Student: How does a small protein grip a helical surface where greasy side chains lie among many lysines and arginines? The target is a DUF5667 domain-containing protein from Candidatus Shapirobacteria, possibly just one domain of it.

Target: MKKSNIFVFSLFLLVTLFSPIPSQAILGNFLNFRSELKNEKINTKIETKSEVKLERRNQKLETKRTRAQAILKRLRQGIISRYKNTLKLKAKIEARLAKGNNTQAKAKFATFSDVKYKTDLAAFDAKTSLILTSDTPLKLTPELKVLAKSLQSDIKTMRQVLADTLRLIIKAR

Starting minibinder: LLDLLIAFLNNDGVDKVFEFPFEIAFSRLEKKLSGDDDDDDDDDDDDAIIAWITLNKQDELQDKLFDLADEIEKKAKKK

This is the structural model for those sequences.
């Protein structure tokens, strides 16, 4: 069996075997996730209204919104976690470029931009707020899904710039 | 090994592993918003946690590949 076949098989296995990996990185990200949930809980206590019958219906709606909000926060956290890892990779590549004079790699690296990602994240947050306050939230979830896919594509584009920079670093060797 | 990192960054399998937790999370979001789901919430958190774990392990592997590539290049320059 050729070494390239072993490489492809090993990479595929690494992707499919993520579930059994030890929990230390998991614990760190879980603690960060819980910390962010604590910070957002601060402003949820709102003064209650005195209408008993409407209050019962409002409590049902509040429970539904609370459950949806938790899922939306987890979606957002997943997106942001991948973006932060992309920035970590960017910093490692930047440090490597600073040690040399690879003009082509530096020029490619300079094209890195997170402007579209930040714009799409703001739109995602705005849509999330609309879903949490809408009488018809299911009409808004397709648009939120499109925004989430745009955010994933934005992250992929940023990572592609970093991959192309690495290709230029390797070529110069 | 930097070639391995580049292949990892461009691998469609990695993108699909990342997209799968999103599809589960959106399906659960739509169930909660519809109000047709009679299930308790505690069991549902496990799926979201598993999706989170999968995403973070992919990123951790990426970091390890980069560091290994630097280590191999350092040894090669020593010669």
């Amino acid at each position: 069996m050729k070494k390239s076949n072993i490489f492809v098989f090993s990479l595929f296995l690494l992707v499919t075997l993520f579930s059994p990996i030890p929990s230390q990185a998991i614990l760190g990200n879980f603690l960060n996730f819980r910390s962010e949930l604590k910070n957002e809980k601060i402003n949820t206590k709102i003064e209650t209204k005195s209408e008993v019958k409407l209050e019962r219906r409002n409590q049902k709606l509040e429970t539904k919104r609370t459950r949806a909000q938790a899922i939306l926060k987890r979606l957002r956290q997943g997106i942001i976690s991948r973006y932060k890892n992309t920035l970590k990779l960017k910093a490692k590549i930047e440090a490597r470029l600073a040690k040399g004079n690879n003009t082509q790699a530096k020029a490619k690296f300079a094209t890195f931009s997170d402007v579209k990602y930040k714009t799409d994240l703001a739109a995602f947050d705005a849509k999330t707020s609309l879903i949490l306050t809408s009488d018809t939230p299911l009409k808004l979830t397709p648009e939120l899904k499109v925004l989430a896919k745009s955010l994933q594509s934005d992250i992929k584009t940023m990572r592609q710039v970093l991959a192309d920079t690495l290709r230029l670093i390797i070529k110069a060797r | 090994l930097l070639d391995l990192l580049i292949a990892f960054l461009n691998n469609d399998g990695v993108d699909k592993v990342f997209e799968f937790p999103f599809e589960i999370a959106f399906s659960r979001l739509e169930k909660k918003l519809s109000g047709d789901d009679d299930d308790d919430d505690d069991d549902d958190d496990d799926d979201a946690i598993i999706a989170w774990i999968t995403l973070n392990k992919q990123d951790e592997l990426q970091d390890k590949l980069f560091d290994l590539a630097d280590e191999i290049e350092k040894k090669a320059k020593k010669k």

Tutor: It has to cover nonpolar surface without stranding charges away from water. All structures and binding effects here are computed, and experiments would be needed to confirm them.

Student: The first candidate gives the binder isoleucine in place of Phe22 and glutamate in place of Lys74. What happens?

Tutor: Computed binding goes up. The start has no reliable pose, whereas now Ile22 rests against target Ala148 and Gln152, and Glu74 forms a salt bridge with target Lys99. Either substitution could be responsible. This becomes the incumbent, the design that subsequent candidates build on and are compared with.

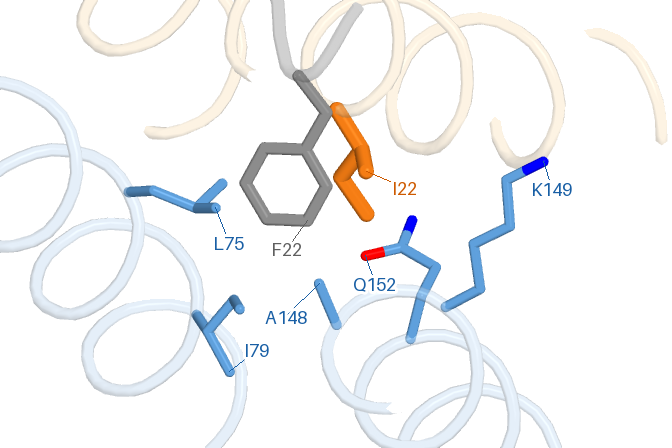
Isoleucine in place of Phe22 near target Ala148 and Gln152, with the old side chain gray, the new one orange and target residues blue. The close-ups each come from a single predicted structure, whose polar contacts are dashed; some don't hold up in repeat predictions, and the text doesn't count them.

Student: What about glutamine in place of Asp39 and glutamate in place of Asp70?

Tutor: Again computed binding goes up, and both are kept. Loop position 39 has no lasting contact either way. In helix 3, Asp70 pairs with target Arg96, while the longer glutamate also reaches Lys99. The pose shifts and helix 1 gains contacts, so reach may be only part of the explanation.

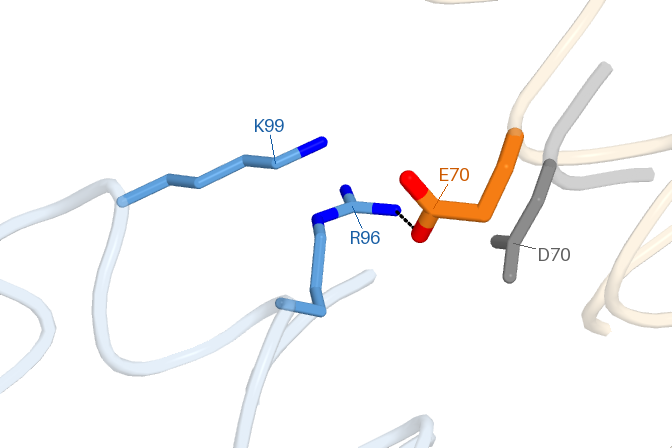
Glutamate in place of Asp70 with target Arg96 and Lys99, the old binder overlaid on the new pose.

Student: Tyrosine in place of Leu5, asparagine in place of Glu30 and glutamate in place of Asp42?

Tutor: Computed binding goes down, so the incumbent stays. Tyr5 adds target Leu89 to its Leu166 contact, Asn30 preserves the hydrogen bond to target Thr141, and position 42 leaves target Lys45. The pose moves, pulling binder Phe18 off target Ile79 and Ile155, perhaps the costlier loss.

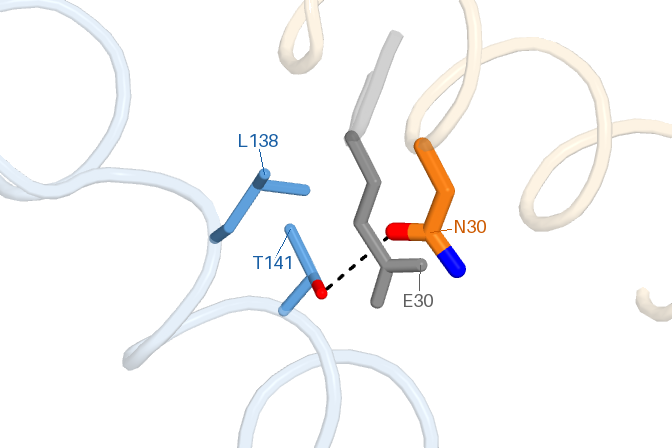
Asparagine in place of Glu30 beside target Leu138 and Thr141.

Student: Tyrosine in place of Leu4 and glutamate in place of Ile49?

Tutor: Up goes computed binding, making this the incumbent. Position 4 loses its contact with the target's Phe18. Position 49, previously unengaged, now pairs with target Arg74, which binder Asp45 releases, and binder Trp52 settles against that arginine. This rearrangement plausibly helps.

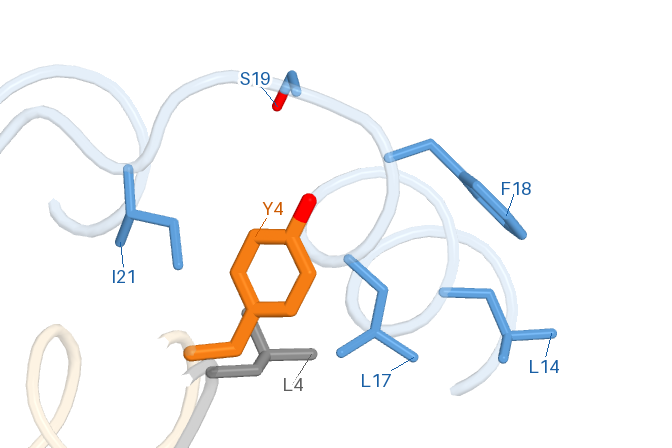
Tyrosine in place of Leu4 near target Phe18 and Ile21.

Student: Glutamate in place of Asp59 and asparagine in place of Asp63?

Tutor: Computed binding goes down, and neither is kept. Asp59 bridges target Arg82 and Arg159 and hydrogen-bonds to Asn85; of those bonds, glutamate retains only the Arg82 bridge. Neutral Asn63 trades salt bridges to target Lys88 and Lys92 for a hydrogen bond to Leu89's backbone. The pose also shifts. Both length and charge may matter here.

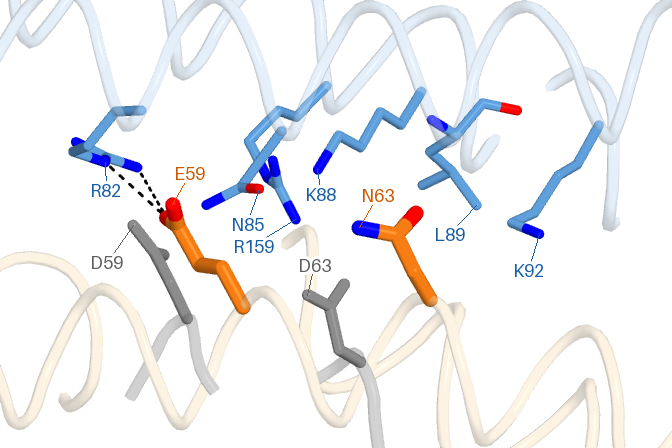
Glutamate in place of Asp59 and asparagine in place of Asp63 among target Arg82, Lys88, Lys92 and Arg159.

Student: Phenylalanine in place of Leu2, isoleucine in place of Gln58 and methionine in place of Glu73?

Tutor: The incumbent holds, as computed binding goes down. Phe2 extends from target Ile170 to Arg96 and Leu166, but binder Phe66 loses Leu166. Position 58 gives up a faint contact. Met73 lies against target Arg96 and Arg173 without glutamate's salt bridges, a likely cost.

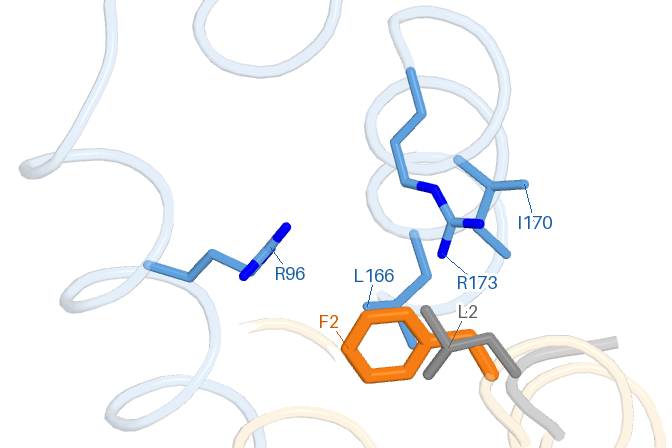
Phenylalanine in place of Leu2 near target Arg96, Leu166 and Ile170.

Student: Alanine in place of Lys32 and leucine in place of Glu73?

Tutor: Computed binding goes down, so both are dropped. Alanine in helix 2 still touches target Arg67 while removing a nearby like charge, which ought to help. Leu73, however, forfeits both salt bridges and only grazes target Arg96, making it the likelier cause.

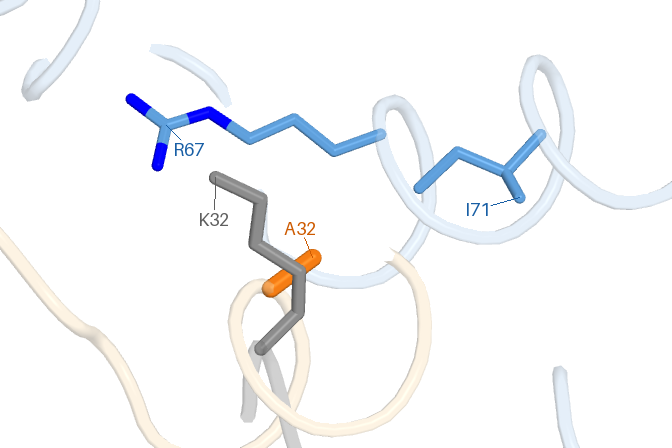
Alanine in place of Lys32 near target Arg67 and Ile71.

Student: Arginine in place of Thr54, with leucine in place of Glu73?

Tutor: Computed binding goes down sharply, and the incumbent remains. Thr54 brushes target Phe30, whereas arginine finds no steady partner. Leu73 touches target Arg173 but cannot pair with its charge, and the pose moves. Adding positive charge while removing negative charge probably suits this basic surface poorly.

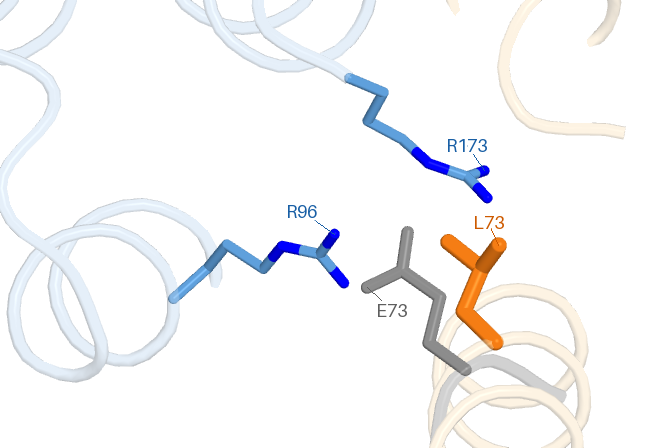
Leucine in place of Glu73 beside target Arg96 and Arg173.

Student: Serine in place of Asp46 and isoleucine in place of Ala51?

Tutor: This pair is set aside because computed binding goes down. Serine loses the salt bridge to target Lys41, and isoleucine, though larger, loses alanine's contact with target Phe30. Either loss could matter.

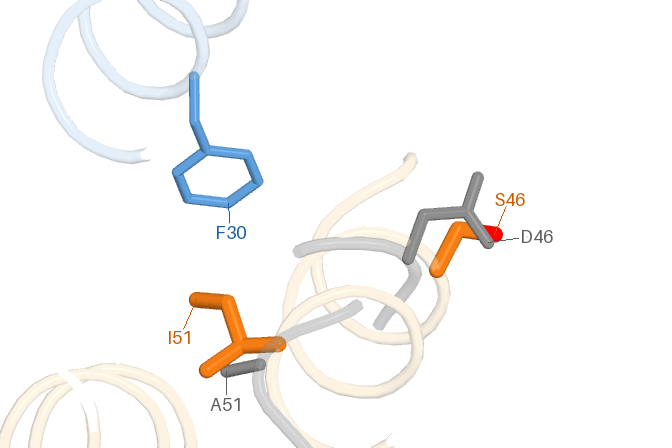
Serine in place of Asp46 and isoleucine in place of Ala51 with target Phe30, the old binder overlaid on the new pose.

Student: Aspartate in place of Phe26, phenylalanine in place of Ala51 and aspartate in place of Glu70?

Tutor: Computed binding goes down steeply, and the candidate is discarded. No dependable pose remains. In the incumbent, Phe26 nestles among target Leu75, Leu144, Lys145 and Ala148, Ala51 meets Phe30, and Glu70 pairs with Arg96. Putting a charge into Phe26's largely greasy seat is the main suspect, though it is not isolated.

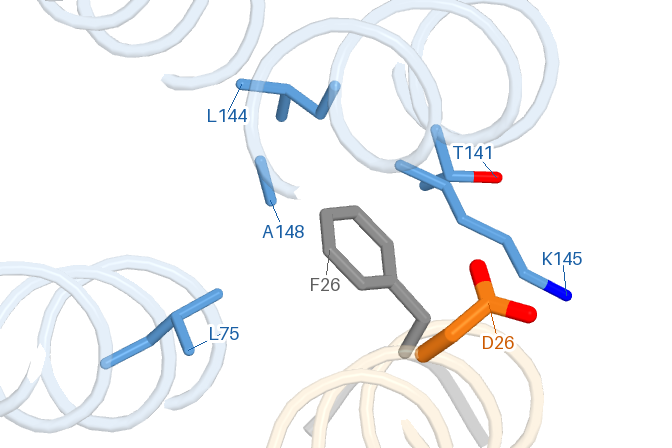
Aspartate in place of Phe26 with target Leu75, Leu144, Lys145 and Ala148.

Student: Serine in place of Asp12, lysine in place of Leu33 and glutamine in place of Asp42?

Tutor: Computed binding holds about level, so nothing is adopted. Positions 12 and 42 have only glancing contacts to lose. Lys33 abandons leucine's contacts with target Ala68, Pro137 and Leu138, but new packing by binder Phe26 and Leu29 may compensate.

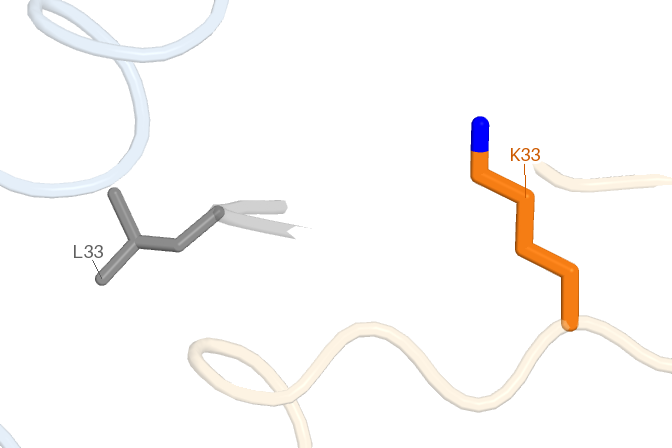
Lysine in place of Leu33, the old binder overlaid on the new pose, with no target residue close enough to draw.

Student: Phenylalanine in place of Leu33 and glutamate in place of Asp67?

Tutor: There is little change in computed binding, and the incumbent stands. Phe33 keeps leucine's partners and adds target Ile131, while either acid at 67 pairs with target Lys92. Position 33 seems tolerant.

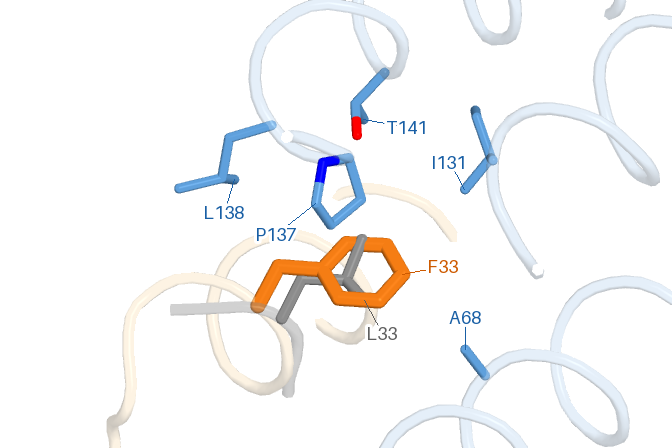
Phenylalanine in place of Leu33 among target Ala68, Ile131, Pro137 and Leu138.

Student: Serine in place of Glu19, alanine in place of Lys32 and lysine in place of Ile53?

Tutor: Computed binding goes up, and all three carry forward. Glu19 only skims target Gln152; serine hydrogen-bonds to it, as does binder Asp15 now. Ala32 again removes the like charge beside target Arg67, this time with Glu73 intact. Position 53 stays unengaged. The credit cannot be divided.

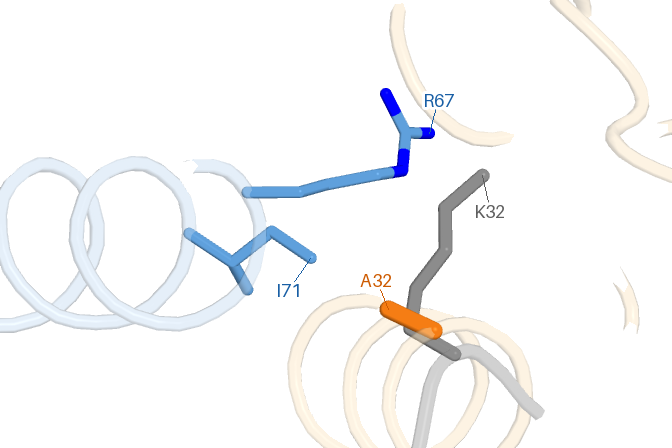
Alanine in place of Lys32 beside target Arg67 and Ile71.

Student: Glutamate in place of Lys77 and arginine in place of Lys78?

Tutor: Computed binding stays much the same, and they are not retained. Both sit at the binder's tail, with no stable target contact before or after.

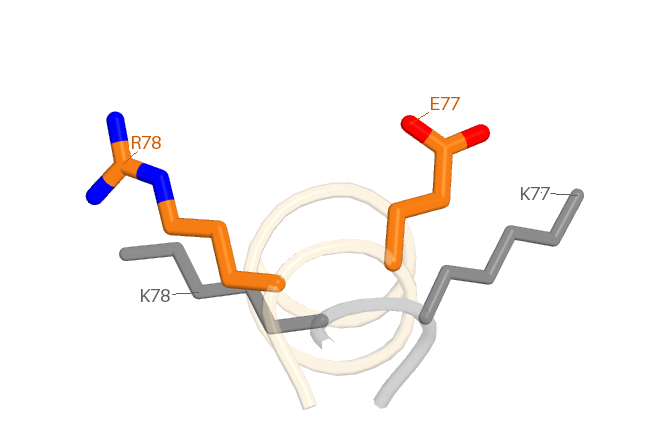
Glutamate in place of Lys77 and arginine in place of Lys78, with no target residue close enough to draw.

Student: Asparagine in place of Asp63 and leucine in place of Glu73?

Tutor: By a large margin, computed binding goes down, leaving the incumbent in place. Salt bridges from Asp63 to target Lys88 and Lys92, and from Glu73 to Arg96 and Arg173, give way to faint contacts. Neutralizing both acids probably removes two anchors at once.

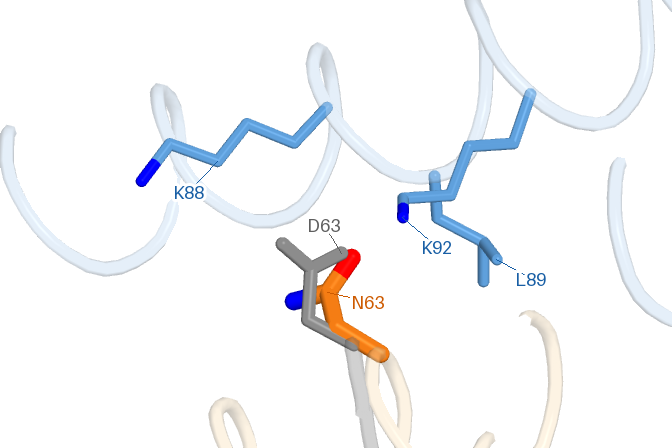
Asparagine in place of Asp63 near target Lys88, Leu89 and Lys92.

Student: Alanine in place of Ser34 and leucine in place of Glu73?

Tutor: Computed binding goes down, and neither stays. Position 34 hardly meets the target in either form, while Leu73 again loses its salt bridges. Every candidate replacing Glu73 fares worse, which implicates its charge, although it never changes alone.

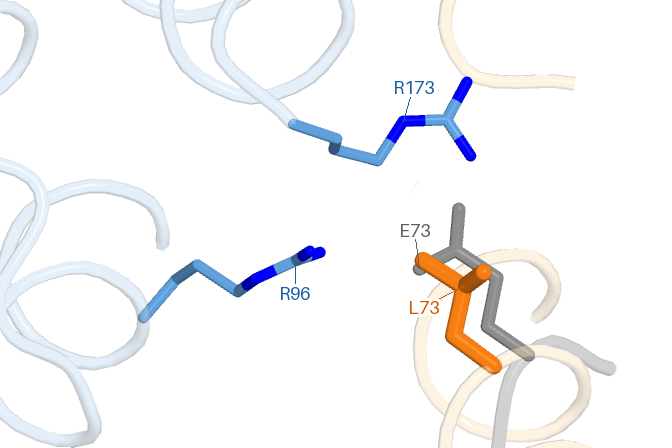
Leucine in place of Glu73 near target Arg96 and Arg173.

Student: Which design is best overall, and what does this target want?

Tutor: It is the incumbent that gained Ser19, Ala32 and Lys53, with a confidently modelled interface and computed binding far above the start.

Final design: LLDYLIAFLNNDGVDKVFSFPIEIAFSRLEKALSGDDDQDDDDDDDDAEIAWKTLNKQDELQDKLFDLAEEIEEKAKKK

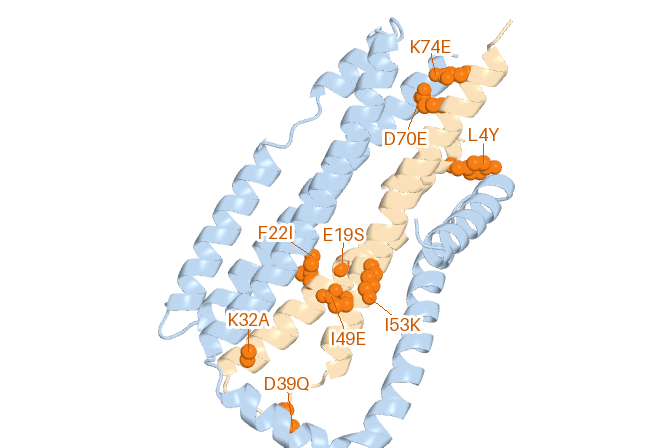
The whole final complex, target pale blue and binder pale orange, with side chains that differ from the start as orange spheres.

The predictions favor nonpolar packing flanked by acids. Binder Leu5, Ile6 and Leu9 cover the patch around target Leu162 and Leu166, Phe66 meets Leu89 and Ile93, and Phe18, Ile22 and Phe26 line the surface around Leu75, Ile79, Ala148 and Ile155. Small, polar Ser19 suits target Gln152.

Along binder helix 3, they favor Glu49 facing target Arg74, short Asp59 between Arg82 and Arg159, Asp63 at Lys88 and Lys92, and glutamates at 70, 73 and 74 for Arg96, Lys99 and Arg173. They argue, always from combined substitutions, against neutralizing Asp63 or Glu73, charging position 26, enlarging Ala51 or placing lysine beside target Arg67.